Design review of an antibody Fv against a mycobacterial alanine and proline rich membrane protein

The target is an alanine and proline rich membrane protein from Mycobacteriaceae, and the sequence used here may be a single domain of it. The site is mostly helical and mixes hydrophobic side chains with polar and charged ones, several of them acidic.

Target sequence: MWTWWQARPPRYDEATQAAAADAACAAYTQVRAGVETNTHLAPPGGDSDVTGVLAVAANARVALTGGGQYLLDILDPATPPELAAPIRQFGTKLMQFGTAATAGAPDGDPGQQALKRDLDVLDATIDRLCH

Starting Fv: VH: QVQLVESGGGLVKPGGSLRLSCAASGFTFSDYYMNWVRQAPGKGLEWVGRIRNKANGYTTDHAAPVKGRFAISRDDSENTLYLQMNSLKTEDTAVYYCTTELGFGELFSPNGLYVWGQGTMVTVSS VL: DIQMTQSPSSLSASVGDRVTITCRAGQSILSLLNWYQQKPGKAPKLLIYAAILLESGVPSRFSGSGSGTDFTLTISSLQREDFATYYCQQKVSHTSFGGGTKVEIK

Residues are numbered sequentially along each chain. At the start, the heavy-chain CDR-H3 loop lies against target Arg32 to Glu36 and Lys116 to Asp127, while the light chain covers the target stretch from Thr29 to Leu41. All structures and changes in binding described here come from computation, and none has been measured.

Variant 1. Heavy-chain R52Q, in CDR-H2, ranks worse than the starting design. The arginine only grazes target Asp127 and His131, and the glutamine variant cannot be placed reliably. A positive charge near Asp127 may be useful even without close contact. The starting sequence remains the working design.

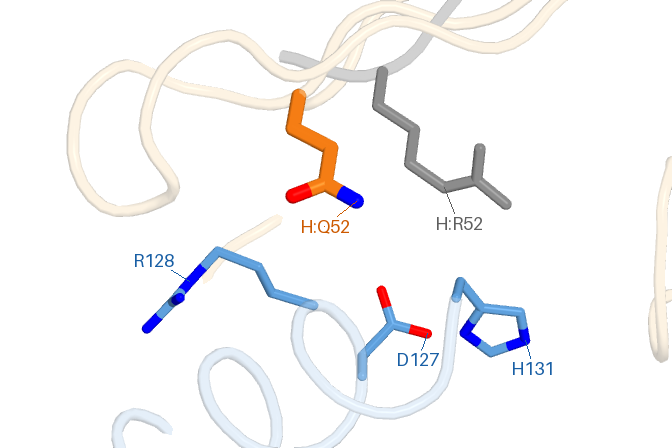
Heavy-chain R52Q with target Asp127, Arg128 and His131, showing the old side chain in gray, the new one in orange and the target's residues in blue. These views use one predicted model apiece and draw its polar contacts as dashes; the text follows the consensus of the predictions, so the two can differ.

Variant 2. Light-chain V92Y, in CDR-L3, is predicted to be helpful. Valine makes no lasting contact with the target, whereas tyrosine rests against target Thr29. The larger side chain probably spans a gap that valine leaves open. The mutation joins the working design.

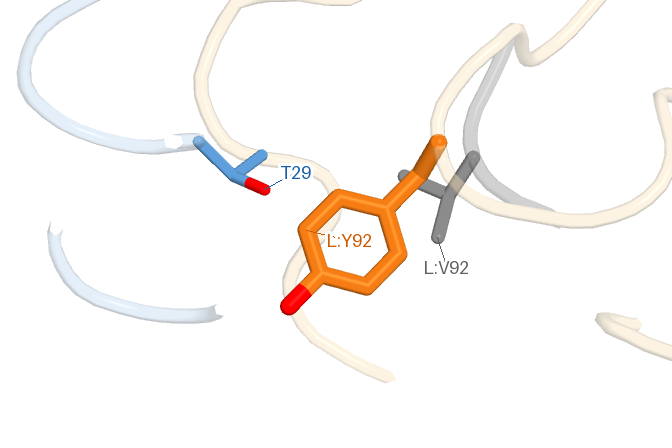
Light-chain V92Y with target Thr29.

Variant 3. Heavy-chain N56D, in CDR-H2, is predicted to destabilize the complex. Asparagine lies against target Ala124, while aspartate instead meets target Arg128 and forms a salt bridge. That pairing may not repay the cost of desolvating a new charge beside an acidic helix. Asparagine stays.

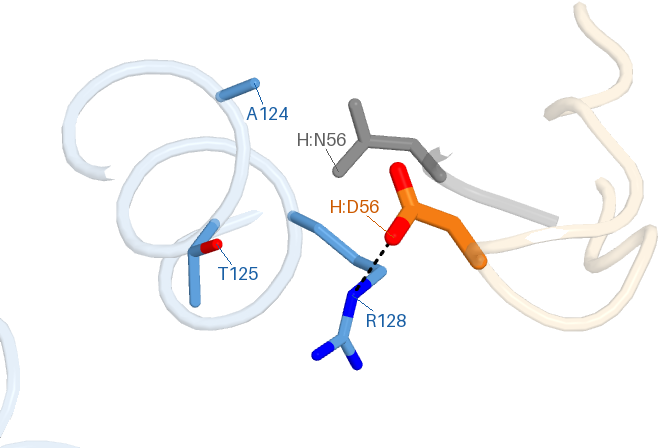
Heavy-chain N56D with target Ala124, Thr125 and Arg128.

Variant 4. With heavy-chain S109G, in CDR-H3, the Fv is predicted to bind more weakly. Serine brushes target Asp120 in the working design, and glycine has no steady contact. Removing the hydroxyl or loosening the loop could account for the loss, and serine is kept.

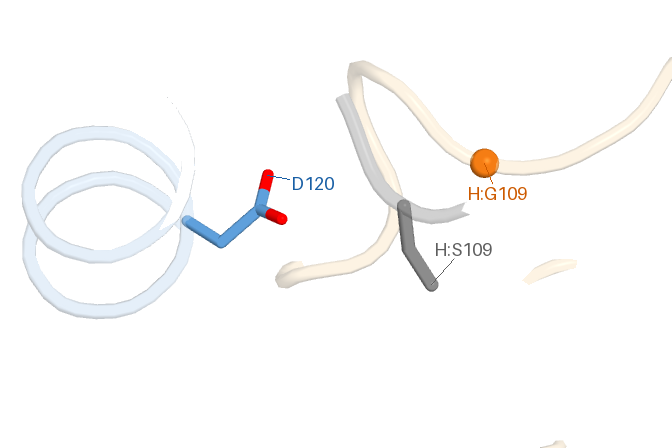
Heavy-chain S109G with target Asp120.

Variant 5. Heavy-chain G105I, also in CDR-H3, ranks far worse and is dropped. The glycine backbone hydrogen-bonds to target Asp123. Isoleucine loses that bond and leans on target Lys116 and Asp120. The backbones of heavy-chain Leu107 and Ser109 gain hydrogen bonds to target Thr39 and His40, respectively, suggesting that the branched side chain forces a costly shift of the loop.

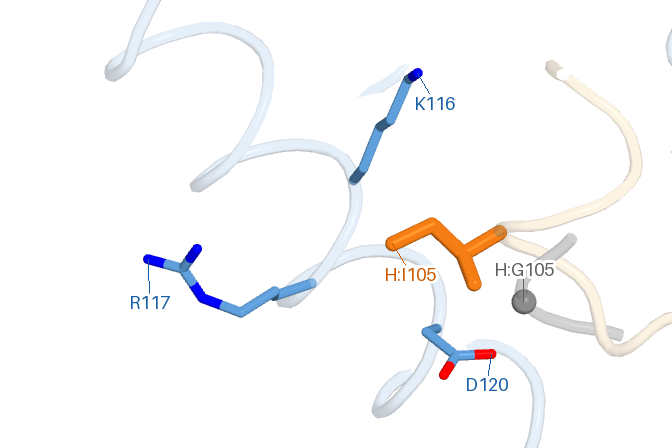
Heavy-chain G105I with target Lys116, Arg117 and Asp120, the old binder laid onto the new pose.

Variant 6. Heavy-chain G105F is predicted to be harmful. Phenylalanine contacts target Lys116, Arg117 and Asp120, and the backbone hydrogen bond moves from target Asp123 to Asp120. Heavy-chain Phe108 also loses contact with target Leu119. The added packing seems not to make up for the disturbed loop, and the mutation is left out.

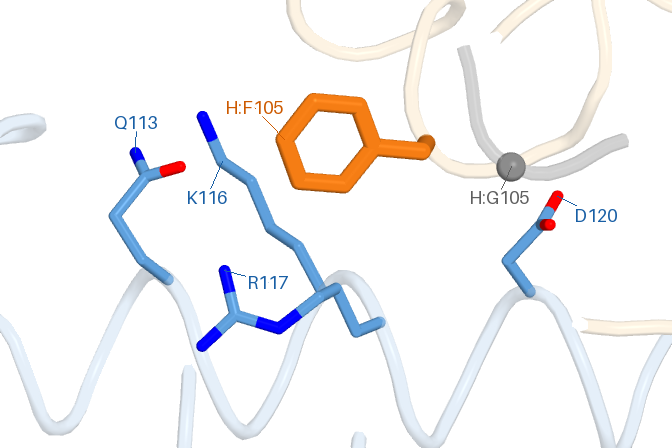
Heavy-chain G105F with target Gln113, Lys116, Arg117 and Asp120, the old binder laid onto the new pose.

Variant 7. Heavy-chain G105N ranks worse. Asparagine gives up the bond to target Asp123 and only skims target Asp120. Since branched, aromatic and polar replacements all lose ground, the position probably depends on glycine's small size or backbone freedom. The working design keeps glycine.

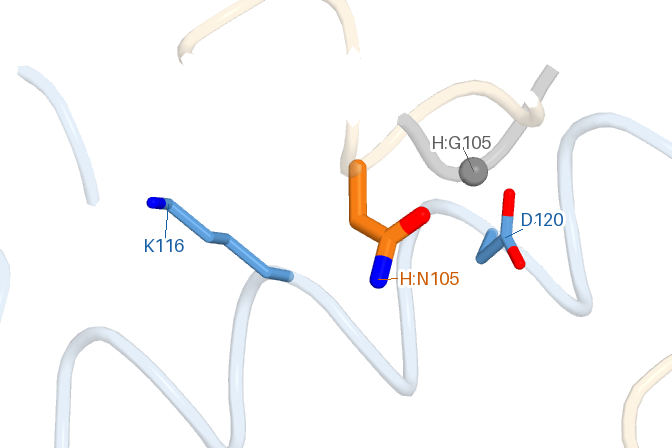
Heavy-chain G105N with target Lys116 and Asp120, the old binder laid onto the new pose.

Variant 8. Light-chain L32K, in CDR-L1, is predicted to destabilize the complex greatly and is discarded. Leucine covers target Ala33, and the lysine variant yields no dependable structure. A charge may be poorly tolerated over this nonpolar spot, especially with target Arg32 next to it.

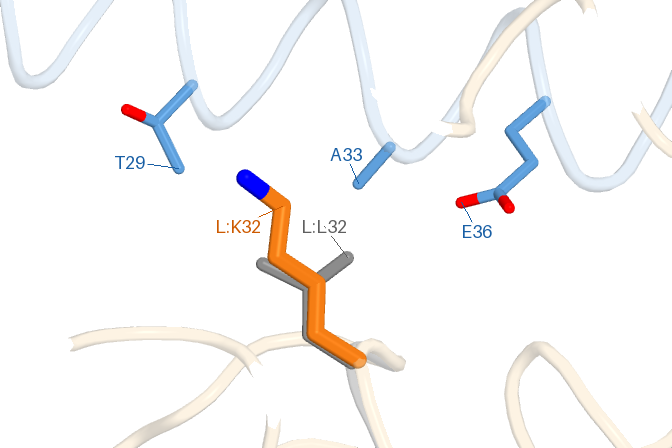
Light-chain L32K with target Thr29, Ala33 and Glu36, the variant laid onto the earlier design's pose.

Variant 9. Light-chain L30I and L32Y, made together in CDR-L1, give an Fv predicted to bind much more tightly. Ile30 keeps leucine's contacts with target Thr29 and Gln30 but not Ala33. Tyr32 still covers target Ala33, extends to Thr29 and Arg32, and hydrogen-bonds to the backbone of Thr29 and Ala33. Elsewhere, heavy-chain Arg52 and Asn56 engage target Arg128, and light-chain Tyr92 gains a backbone hydrogen bond to target His131. The new tyrosine's combination of ring and hydroxyl plausibly suits this helix, but neither mutation is tested alone. Both enter the working design.

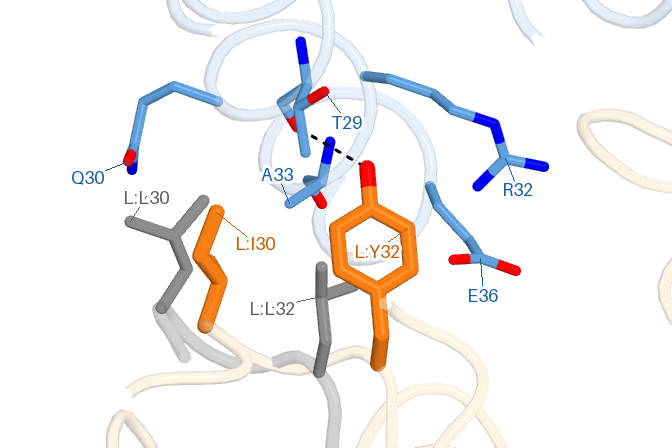
Light-chain L30I and L32Y with target Thr29, Gln30, Arg32, Ala33 and Glu36.

Variant 10. The light-chain pair I30S and Y92H ranks far worse. In the working design, Ile30 touches target Thr29 and Gln30, and Tyr92 touches target Thr29 and bonds to His131. The variant's placement is uncertain. Smaller, more polar side chains may strip the packing around Thr29, though the two effects cannot be separated. Neither mutation is kept.

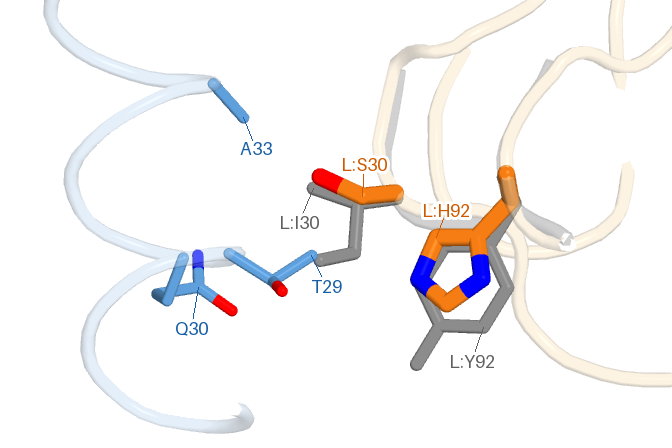
Light-chain I30S and Y92H with target Thr29, Gln30 and Ala33, the variant laid onto the earlier design's pose.

Variant 11. Light-chain I30V combined with the light-chain framework mutation Y49F is predicted to be harmful. Valine retains target Gln30 but no longer reaches Thr29, while either ring at position 49 makes only glancing contact with target Glu36 and His40. Light-chain Tyr92 loses its bond to target His131, and heavy-chain Phe108 gains contact with target Leu64. Thinner packing at Thr29 is a possible cause, but the missing hydroxyl may also matter. Both mutations are set aside.

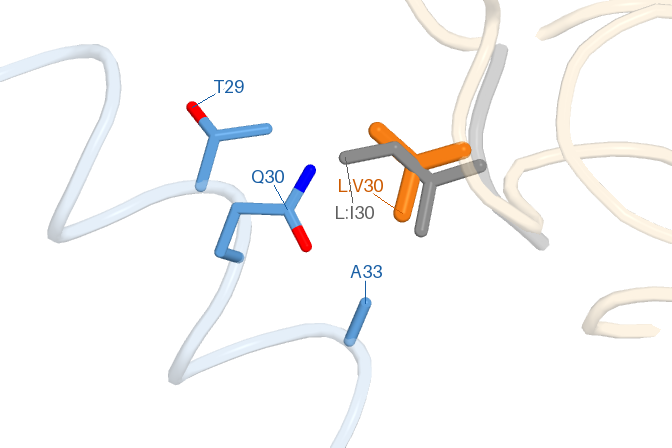
Light-chain I30V with target Thr29, Gln30 and Ala33.

Variant 12. Light-chain L53I, in CDR-L2, is predicted to be harmless, ranking about the same. Leucine lies across target His40 and Leu41. Isoleucine holds only His40, but light-chain Ile52 picks up Leu41, which may compensate, and heavy-chain Phe108 gains target Leu64. With no clear benefit, the working design retains leucine.

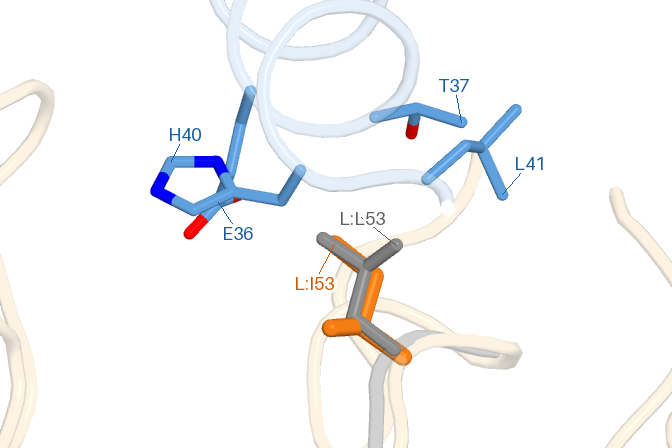
Light-chain L53I with target Glu36, Thr37, His40 and Leu41.

Variant 13. Heavy-chain F108L, in CDR-H3, is predicted to stabilize the complex greatly. Phenylalanine sits among target Val35, Thr39, Lys116 and Leu119, with a backbone hydrogen bond to Asp120. Leucine instead contacts target Phe97 and Lys116, while heavy-chain Tyr33 and Asn53 gain hydrogen bonds to target Asp120, with Tyr33 also resting against it. Heavy-chain Arg52 and Asn56 release target Arg128, and heavy-chain Leu107 leaves target Arg32. The smaller side chain appears to let the heavy chain settle into a more favorable position. The mutation is carried forward.

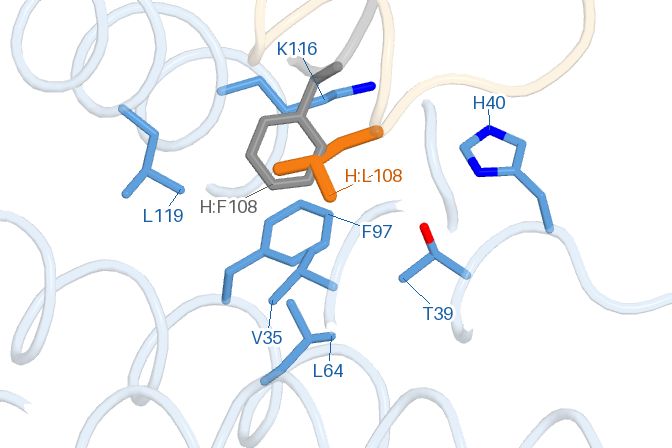
Heavy-chain F108L with target Val35, Thr39, His40, Leu64, Phe97, Lys116 and Leu119.

Variant 14. With heavy-chain G103D, in CDR-H3, the Fv is predicted to bind much more weakly. Glycine lies just within reach of target Asp120, whereas aspartate makes a backbone hydrogen bond to target Arg32. The earlier heavy-chain contacts with target Arg128 and Arg32 return, but heavy-chain Tyr33 and Asn53 lose their hold on Asp120. Added bulk or repulsion near Asp120 probably undoes the new arrangement. Glycine remains.

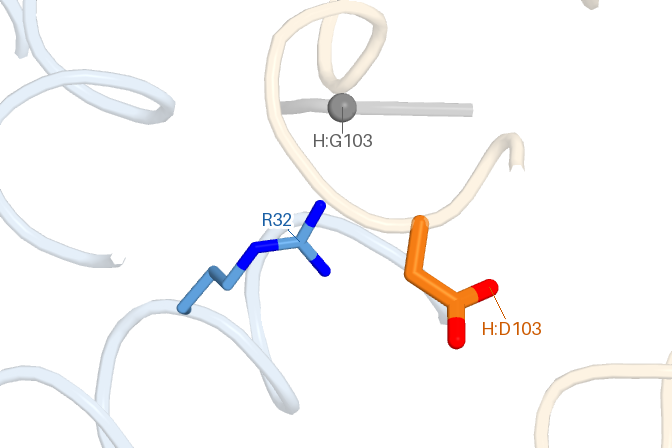
Heavy-chain G103D with target Arg32, the old binder laid onto the new pose.

The best design overall is variant 13, which carries light-chain L30I, L32Y and V92Y with heavy-chain F108L. It ranks far better than the start, and its interface is predicted with confidence.

Final Fv: VH: QVQLVESGGGLVKPGGSLRLSCAASGFTFSDYYMNWVRQAPGKGLEWVGRIRNKANGYTTDHAAPVKGRFAISRDDSENTLYLQMNSLKTEDTAVYYCTTELGFGELLSPNGLYVWGQGTMVTVSS VL: DIQMTQSPSSLSASVGDRVTITCRAGQSIISYLNWYQQKPGKAPKLLIYAAILLESGVPSRFSGSGSGTDFTLTISSLQREDFATYYCQQKYSHTSFGGGTKVEIK

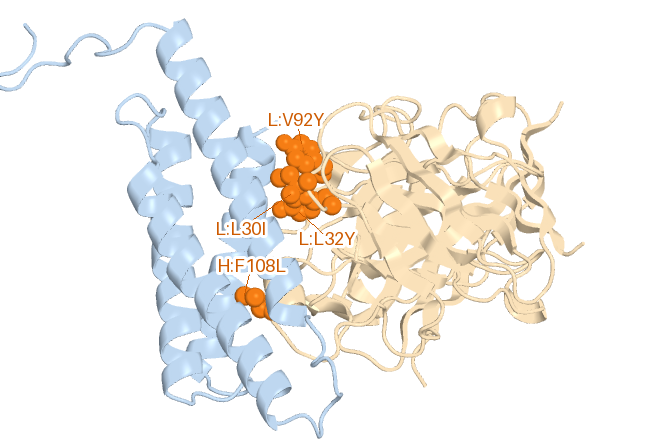
The whole final complex, with the target in pale blue, the binder in pale orange and the side chains that differ from the start as orange spheres.

On the light chain, the predictions favor substantial uncharged side chains over target Thr29 to Ala33: tyrosine at 92, and isoleucine at 30 paired with tyrosine at 32. Light-chain position 53, by target His40, accepts leucine or isoleucine.

On the heavy chain, they favor a hydrophobic CDR-H3, with Phe104 against target Val35, Phe90, Leu94 and Leu119, Leu107 against target Glu36 and His40, and leucine rather than phenylalanine at 108. Polar side chains complete the modelled interface: heavy-chain Tyr33, Asn53 and Asn56 hydrogen-bond to target Asp120, heavy-chain Ser109 bonds to target Lys116, and heavy-chain Arg52 pairs with target Asp127.

The predictions argue against replacing heavy-chain Gly105, placing aspartate at heavy-chain 56 or 103, or trimming heavy-chain Arg52 or Ser109. They also disfavor lysine at light-chain 32 and the paired mutations that shrink light-chain side chains around target Thr29.